Q: The target is the cAMP-binding domain of CRP or a regulatory subunit of cAMP-dependent protein kinases, from Dyadobacter.

Target sequence: MENLYAYIRLHHPEISDKNWESLKKVLTVRRYQKGESLLKTGELCQSIFFIESGYCRAVYHHEGQELNTNFYFENELATNIRSLKQGKGSEYAILAEEDLEAIIFDKDRLYELFSRSSEIDAMGRKLMEGVLARQEEQAKLFQFDTAQKRYDYMIKIQPQVIERVPLEHIASYLGISLDTLLRIHQGN

Starting minibinder: MSWDAIYEIFREIPYLLYKLRRAMRNGDDDYPDILREILRLVQEARDEFKDFDEDDDDDDRDDDDDDD

Computed backbone of the complex, before any changes:
Amino acid sequence: MENLYAYIRLHHPEISDKNWESLKKVLTVRRYQKGESLLKTGELCQSIFFIESGYCRAVYHHEGQELNTNFYFENELATNIRSLKQGKGSEYAILAEEDLEAIIFDKDRLYELFSRSSEIDAMGRKLMEGVLARQEEQAKLFQFDTAQKRYDYMIKIQPQVIERVPLEHIASYLGISLDTLLRIHQGN
Amino acid sequence: MSWDAIYEIFREIPYLLYKLRRAMRNGDDDYPDILREILRLVQEARDEFKDFDEDDDDDDRDDDDDDD
Repeated sequence: MENLYAYIRLHHPEISDKNWESLKKVLTVRRYQKGESLLKTGELCQSIFFIESGYCRAVYHHEGQELNTNFYFENELATNIRSLKQGKGSEYAILAEEDLEAIIFDKDRLYELFSRSSEIDAMGRKLMEGVLARQEEQAKLFQFDTAQKRYDYMIKIQPQVIERVPLEHIASYLGISLDTLLRIHQGN
Repeated sequence: MSWDAIYEIFREIPYLLYKLRRAMRNGDDDYPDILREILRLVQEARDEFKDFDEDDDDDDRDDDDDDD
């Protein structure tokens, strides 16, 4: 819980001890083995996952191929917000790529806390502002006109990707072929 | 802003990012249009979050009761 507390205080430094204790009561901890799903394609998403250790990826399956859209490392939040709200099955899976431990927020219990505590509600909104900033960074990646520039920007904003993620998954994430990515490595 | 409004903003951006990656991998020429839509939605979300940081409470006027 120390990592989650630090993460929350980074975004909402004024969280009270009372509201922190209330938040902890709606949390559970779960361990996942490498290859295990945090969320399956078609499954209703009812949880938000804070990654304590390990990493996972968000992956769509399209025409027999995997398209990787996110990598979530330690101290990051993973979920499917569309599935959480609409109650429809998730269009992507979240897969553990290492043995992984997550702190899990139950949607319904978390929403109850939002309704009872304006501080916890404000905290949640601040965390969502961080999620938007990450989506904006991903969009900016695709403003670059060469694969080399996109690769360099990715390393700048998420340096753990090159250390931990297989090149095949990185190529998918950058929207380029593996052959193109291998040429970038060779020329740099 | 309401949690419903937050949901609507975050519903489309991840799906459009997926479509953008698919278009680029396949060599489709429509990815600039997809990117423009993503950036538009991001800016709209930024504007909504600015309003969230206001000092003022956004009390509705209809519930103010000065009859006391």

A: Every statement about binding here rests on a prediction, with structures and outcomes alike computed rather than measured.

Q: With the starting design as the reference, what does F49L do?

A: It ranks about the same. On the binder's second helix, leucine packs against target M128, E129 and L132 just as phenylalanine does, so the ring appears dispensable for that packing.

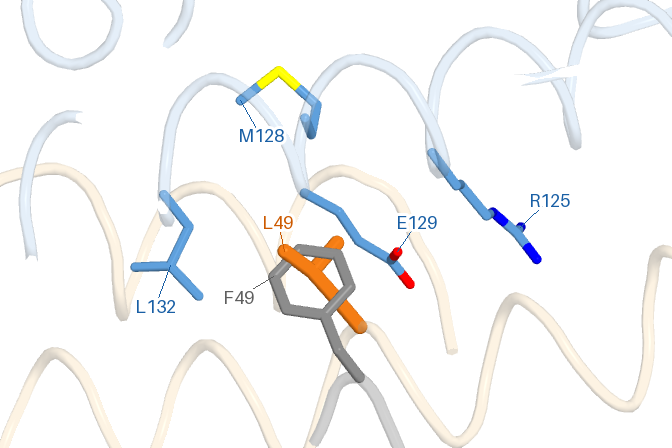
F49L beside target R125, M128, E129 and L132, with the old side chain gray, the new one orange and target residues blue. The close-ups each come from a single predicted structure, whose polar contacts are dashed; the discussion ignores those that don't recur across predictions.

Q: What about L17S+R46Y?

A: The prediction is essentially unchanged. In the first helix, serine gives up leucine's packing on target Q138 and only grazes T69. In the second, tyrosine trades a salt bridge to target E136 for a hydrogen bond, and packs on E136 and L132. The two effects could be small or could cancel.

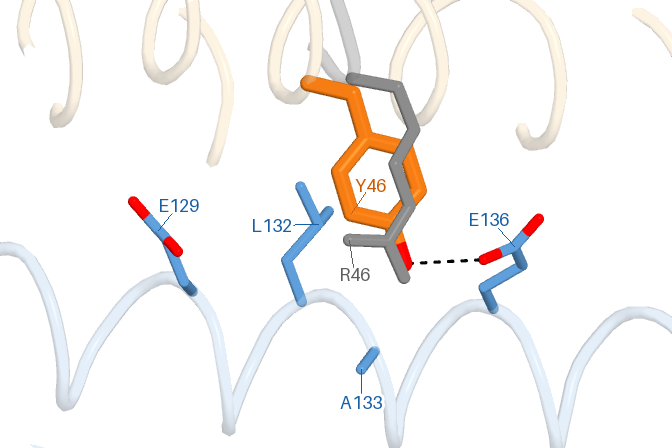
R46Y with target E129, L132, A133 and E136.

Q: And M1R, at the binder's N-terminus?

A: There is no predicted gain or loss. Methionine's backbone hydrogen bond to target R125 disappears and arginine finds no lasting partner, which suggests that bond matters little.

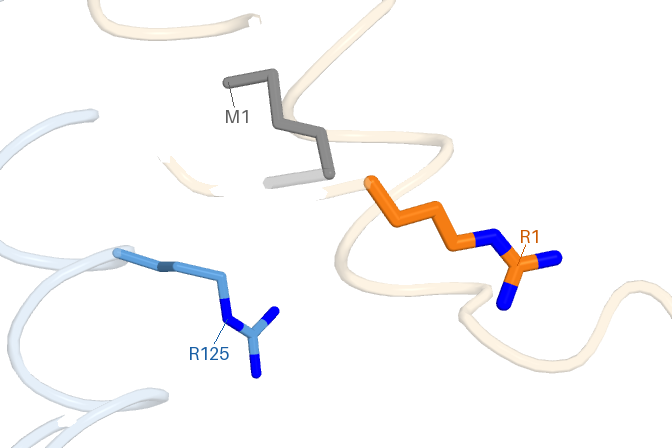
M1R near target R125.

Q: How does Y7Q+Y18K+L39E+R46M fare?

A: This mutant ranks lower. In the reference, binder Y7 packs on target I81 and K85, Y18 on target Y60 and L67, and L39 on target Q143, while R46 pairs with target E136. The mutant cannot be placed reliably, so lost packing is only a plausible cause, and no single substitution can be blamed.

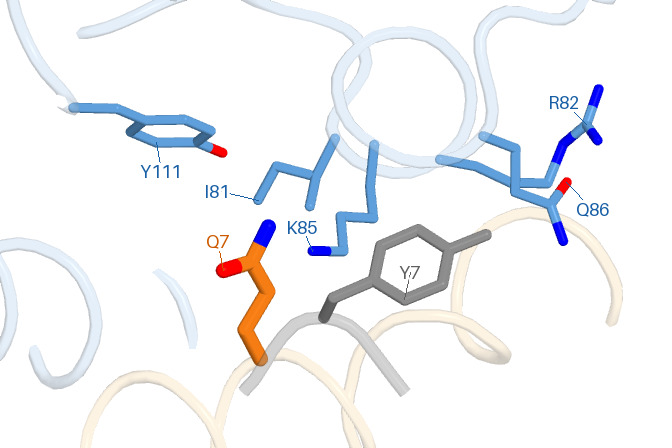
Y7Q laid onto the reference pose, with target I81, R82, K85, Q86 and Y111.

Q: What does L39M do alone?

A: It leaves the ranking level. Leucine in the second helix rests against target Q143, whereas methionine only brushes A139 and Q143. Close packing here seems not to be essential.

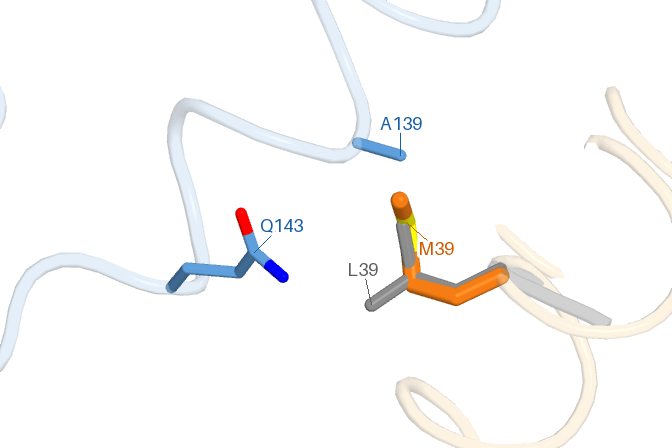
L39M beside target A139 and Q143.

Q: And R21Y+F52I?

A: The pair is predicted to destabilize the complex. Binder R21, in the first helix, lies against target T69, F142 and Y173 and hydrogen-bonds to the Y173 backbone. Binder F52, in the second, packs on target R125. Disturbing either site could be responsible, but the mutant's position is too uncertain to tell.

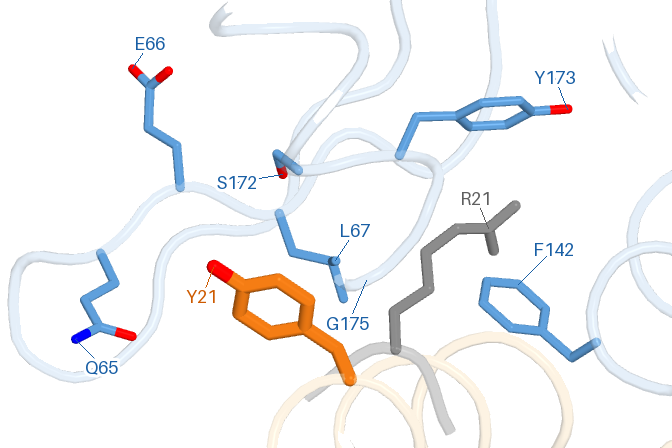
R21Y with target residues including L67, F142, S172 and Y173.

Q: What happens with V42L?

A: It brings a predicted gain and becomes the reference. Valine in the second helix touches target L132 and E136, while leucine touches Q135 and E136. Its extra carbon may fit better against the nonpolar stems of those polar side chains. Elsewhere, binder I6 picks up target R125, and binder L35 leaves target A139.

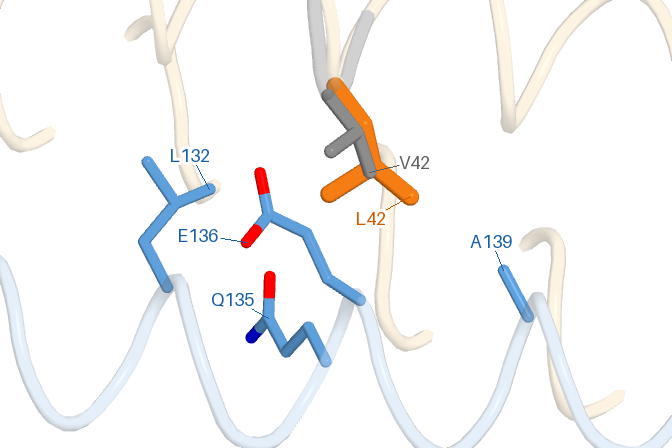
V42L among target L132, Q135, E136 and A139.

Q: On that background, what does D56A do?

A: The rank hardly moves. This position lies in the binder's acidic tail, where neither aspartate nor alanine holds a contact with the target.

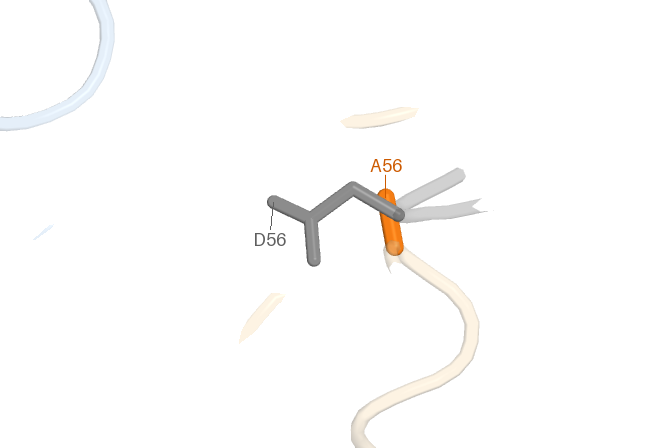
D56A, with no target residue close enough to draw.

Q: And D66E?

A: It also ranks alongside the reference. The substitution keeps the negative charge farther along the tail, and neither side chain engages the target steadily.

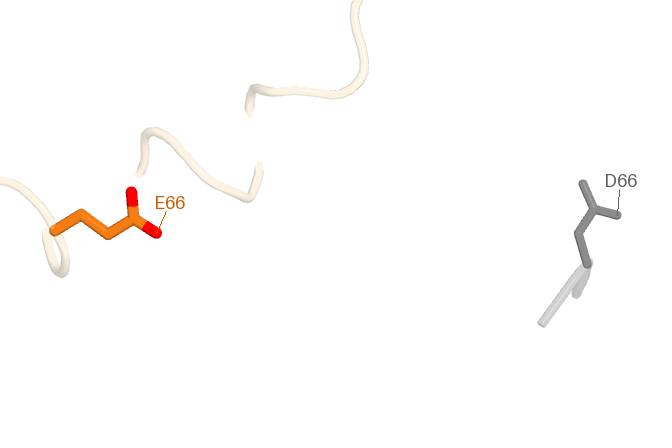
D66E, with the old binder laid onto the new pose and no target residue nearby.

Q: What about E8D?

A: The predicted effect is neutral. Although this position is in the first helix, neither the longer nor the shorter acid has a regular partner on the target.

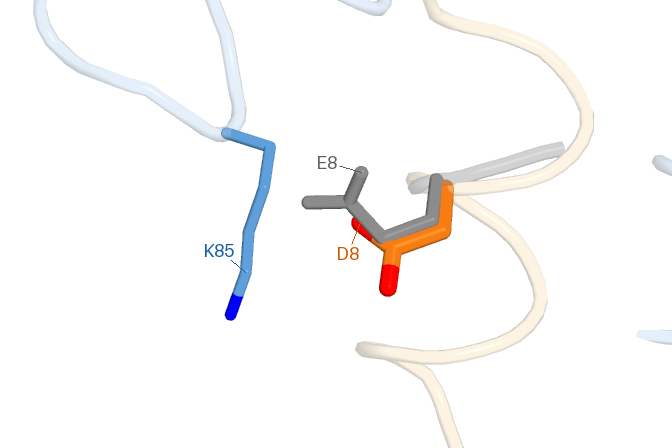
E8D near target K85.

Q: How does F10L+F49Y compare?

A: It ranks higher, and both substitutions join the reference. Binder F10, in the first helix, contacts target I81, M128, V131, L132 and Q135. Leucine packs on just M128 and L132, with a backbone hydrogen bond to Q135. Binder Y49 keeps phenylalanine's packing, extends it to target R125 and hydrogen-bonds to the target backbone there, while binder E12 gains a salt bridge to target R82. The added polar contacts may explain the gain, but neither substitution is tested alone.

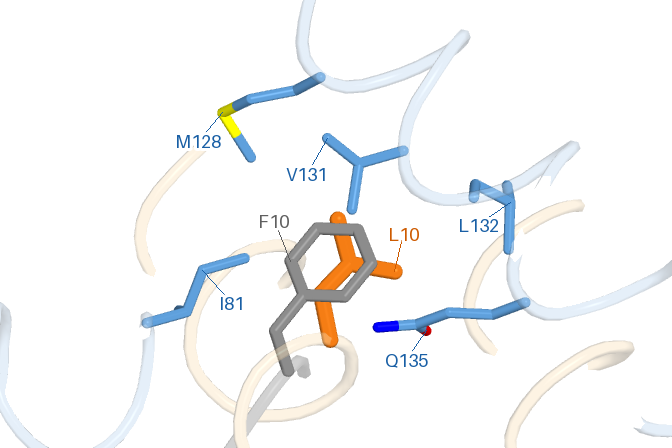
F10L with target I81, M128, V131, L132 and Q135.

Q: What comes of Y7W+Y18R+Y31F+D65Y?

A: The set is predicted to stabilize the complex and is carried forward as the reference. Binder W7 retains target I81 and K85, and its larger ring also reaches M128. Binder R18 packs on target Y60 and L67 as tyrosine does. Binder F31, lacking the hydroxyl, loses a hydrogen bond to the target F142 backbone, and Y65 in the tail stays unengaged. The wider nonpolar contact of W7 may help, though the credit belongs to the group.

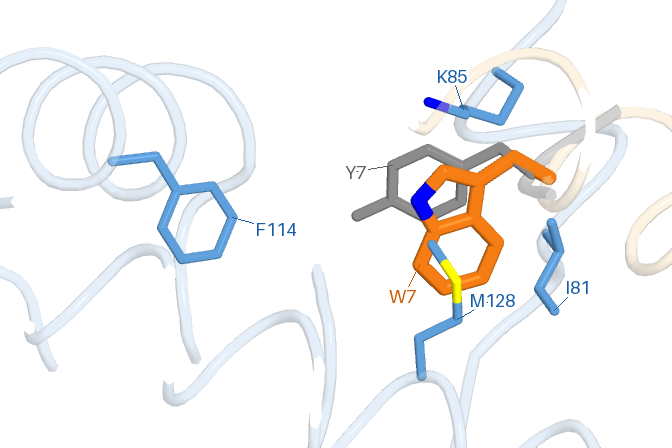
Y7W beside target I81, K85, F114 and M128.

Q: And R21Q?

A: That is a predicted loss. Glutamine still packs on target L67, T69 and F142 and hydrogen-bonds to the Y173 backbone, even adding a bond to the N68 backbone, but it no longer packs on Y173. Arginine's reach or charge may supply something that hydrogen bonds alone do not, which would also fit the mutant containing R21Y.

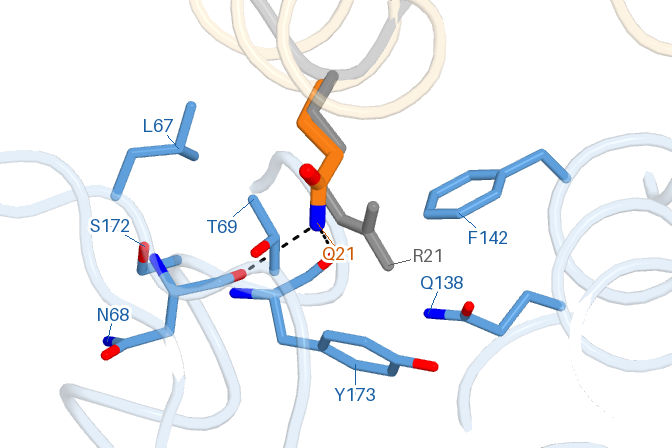
R21Q with target residues including L67, N68, T69, F142 and Y173.

Q: Where does E12Q+R18A+L39M+R46I land?

A: It ranks far lower, and no dependable pose emerges. The substitutions remove the charges that pair binder E12 with target R82 and binder R46 with target E129 and E136. Alanine also lacks the length that lets R18 lie on target Y60 and L67. L39M is neutral on the starting design, so the other three are likelier causes.

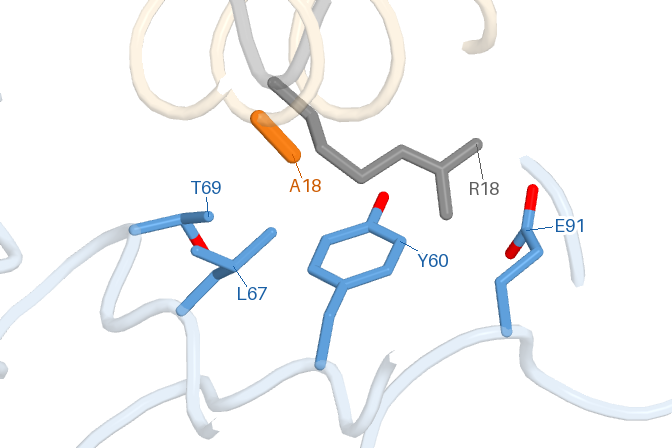
R18A near target Y60, L67, T69 and E91.

Q: What about L10Y+I13L+R18V+R46Q?

A: The result is a large predicted loss, with no trustworthy placement of the binder. In the reference, binder L10 sits against target V131, L132 and Q135, and binder I13 also touches Q135. Tyrosine could put a hydroxyl in a largely nonpolar spot, valine shortens position 18, and glutamine cannot form the salt bridges of R46. Their separate costs are unknown.

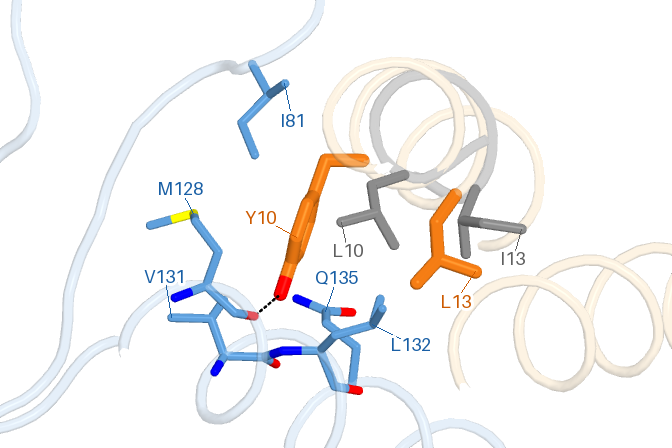
L10Y+I13L with target I81, M128, V131, L132 and Q135.

Q: How does A45G+D66E do?

A: It is predicted to destabilize the complex. Alanine in the second helix packs on target L132, which glycine scarcely reaches, and binder L10 and L42 both lose their packing on target Q135. D66E makes no steady contact and is neutral on an earlier reference. That points to glycine, which removes a methyl group and tends to loosen helices.

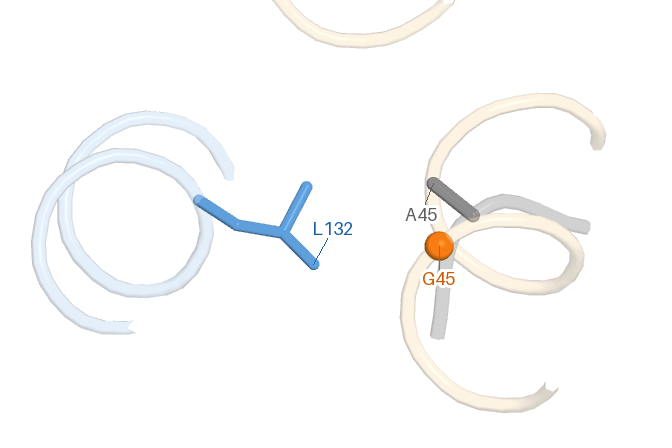
A45G beside target L132.

Q: What does D56A do on the present reference?

A: The two rank about equally. This time alanine packs on target R125, where aspartate has no stable contact, but the added contact brings no evident predicted benefit.

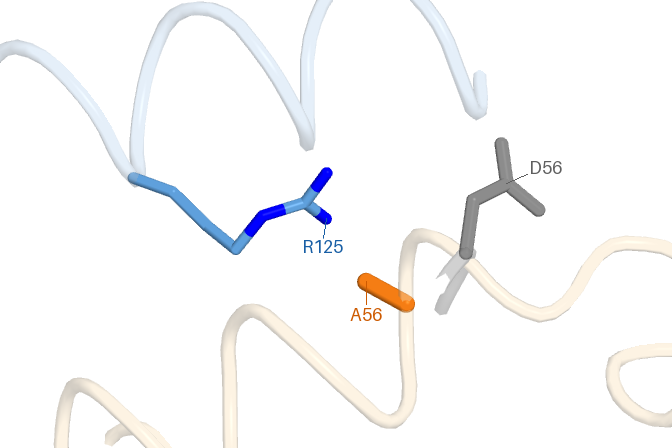
D56A near target R125, with the old binder laid onto the new pose.

Q: And W7L+D53E?

A: The prediction stays level, so the reference stands. Leucine reaches the same target residues as tryptophan, I81, K85 and M128, suggesting that a ring is not required. At the end of the second helix, glutamate keeps aspartate's salt bridge to target R125 but loses the one to K126. Binder S2 gains hydrogen bonds to target D121, which may compensate.

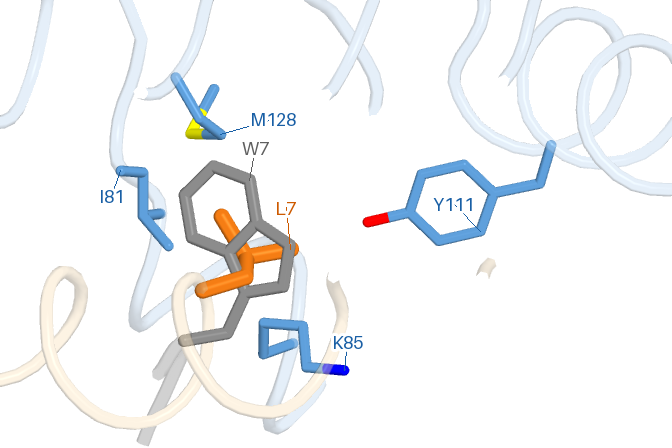
W7L with target I81, K85, Y111 and M128.

Q: Which design is best overall?

A: It is the one carrying Y7W+F10L+Y18R+Y31F+V42L+F49Y+D65Y. It ranks far higher than the start, and its interface is predicted with confidence.

Final sequence: MSWDAIWEILREIPYLLRKLRRAMRNGDDDFPDILREILRLLQEARDEYKDFDEDDDDDDRDDDYDDD

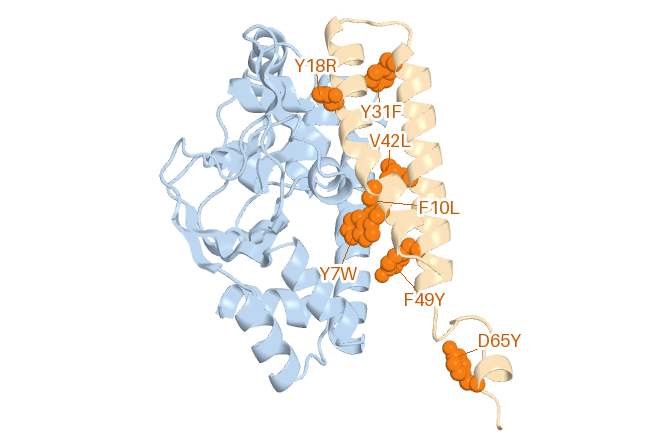
The whole final complex, with the target pale blue, the binder pale orange and side chains that differ from the start as orange spheres.

Q: What does this target want from a binder?

A: The predictions favor two helices that lay nonpolar side chains along the target helix running from R125 to Q143. Binder W3, I6 and W7 gather around target M128, L10 and A45 meet target L132, and L20, M24 and L35 cover target F142. Leucine at binder position 42, against target Q135 and E136, is the one gain traced to a single substitution. Leucine at 10 and tyrosine at 49 are favored as a pair, while position 7 appears to accept either tryptophan or leucine.

Around that core, they favor arginine at binder position 21, reaching target Y173, and a large side chain such as arginine or tyrosine at 18, over target Y60 and L67. Complementary charges complete the modelled interface: binder E12 with target R82, binder R46 with target E129 and E136, and binder D53 with target R125 and K126. Not every salt bridge looks essential, since a mutant with tyrosine at 46 holds its rank.

The predictions argue against glutamine at 21, probably against glycine at 45, and against changing 18 and 46 together, although every such mutant carries other substitutions too. Changes at positions 1 and 8, and lone substitutions in the acidic tail, make little predicted difference.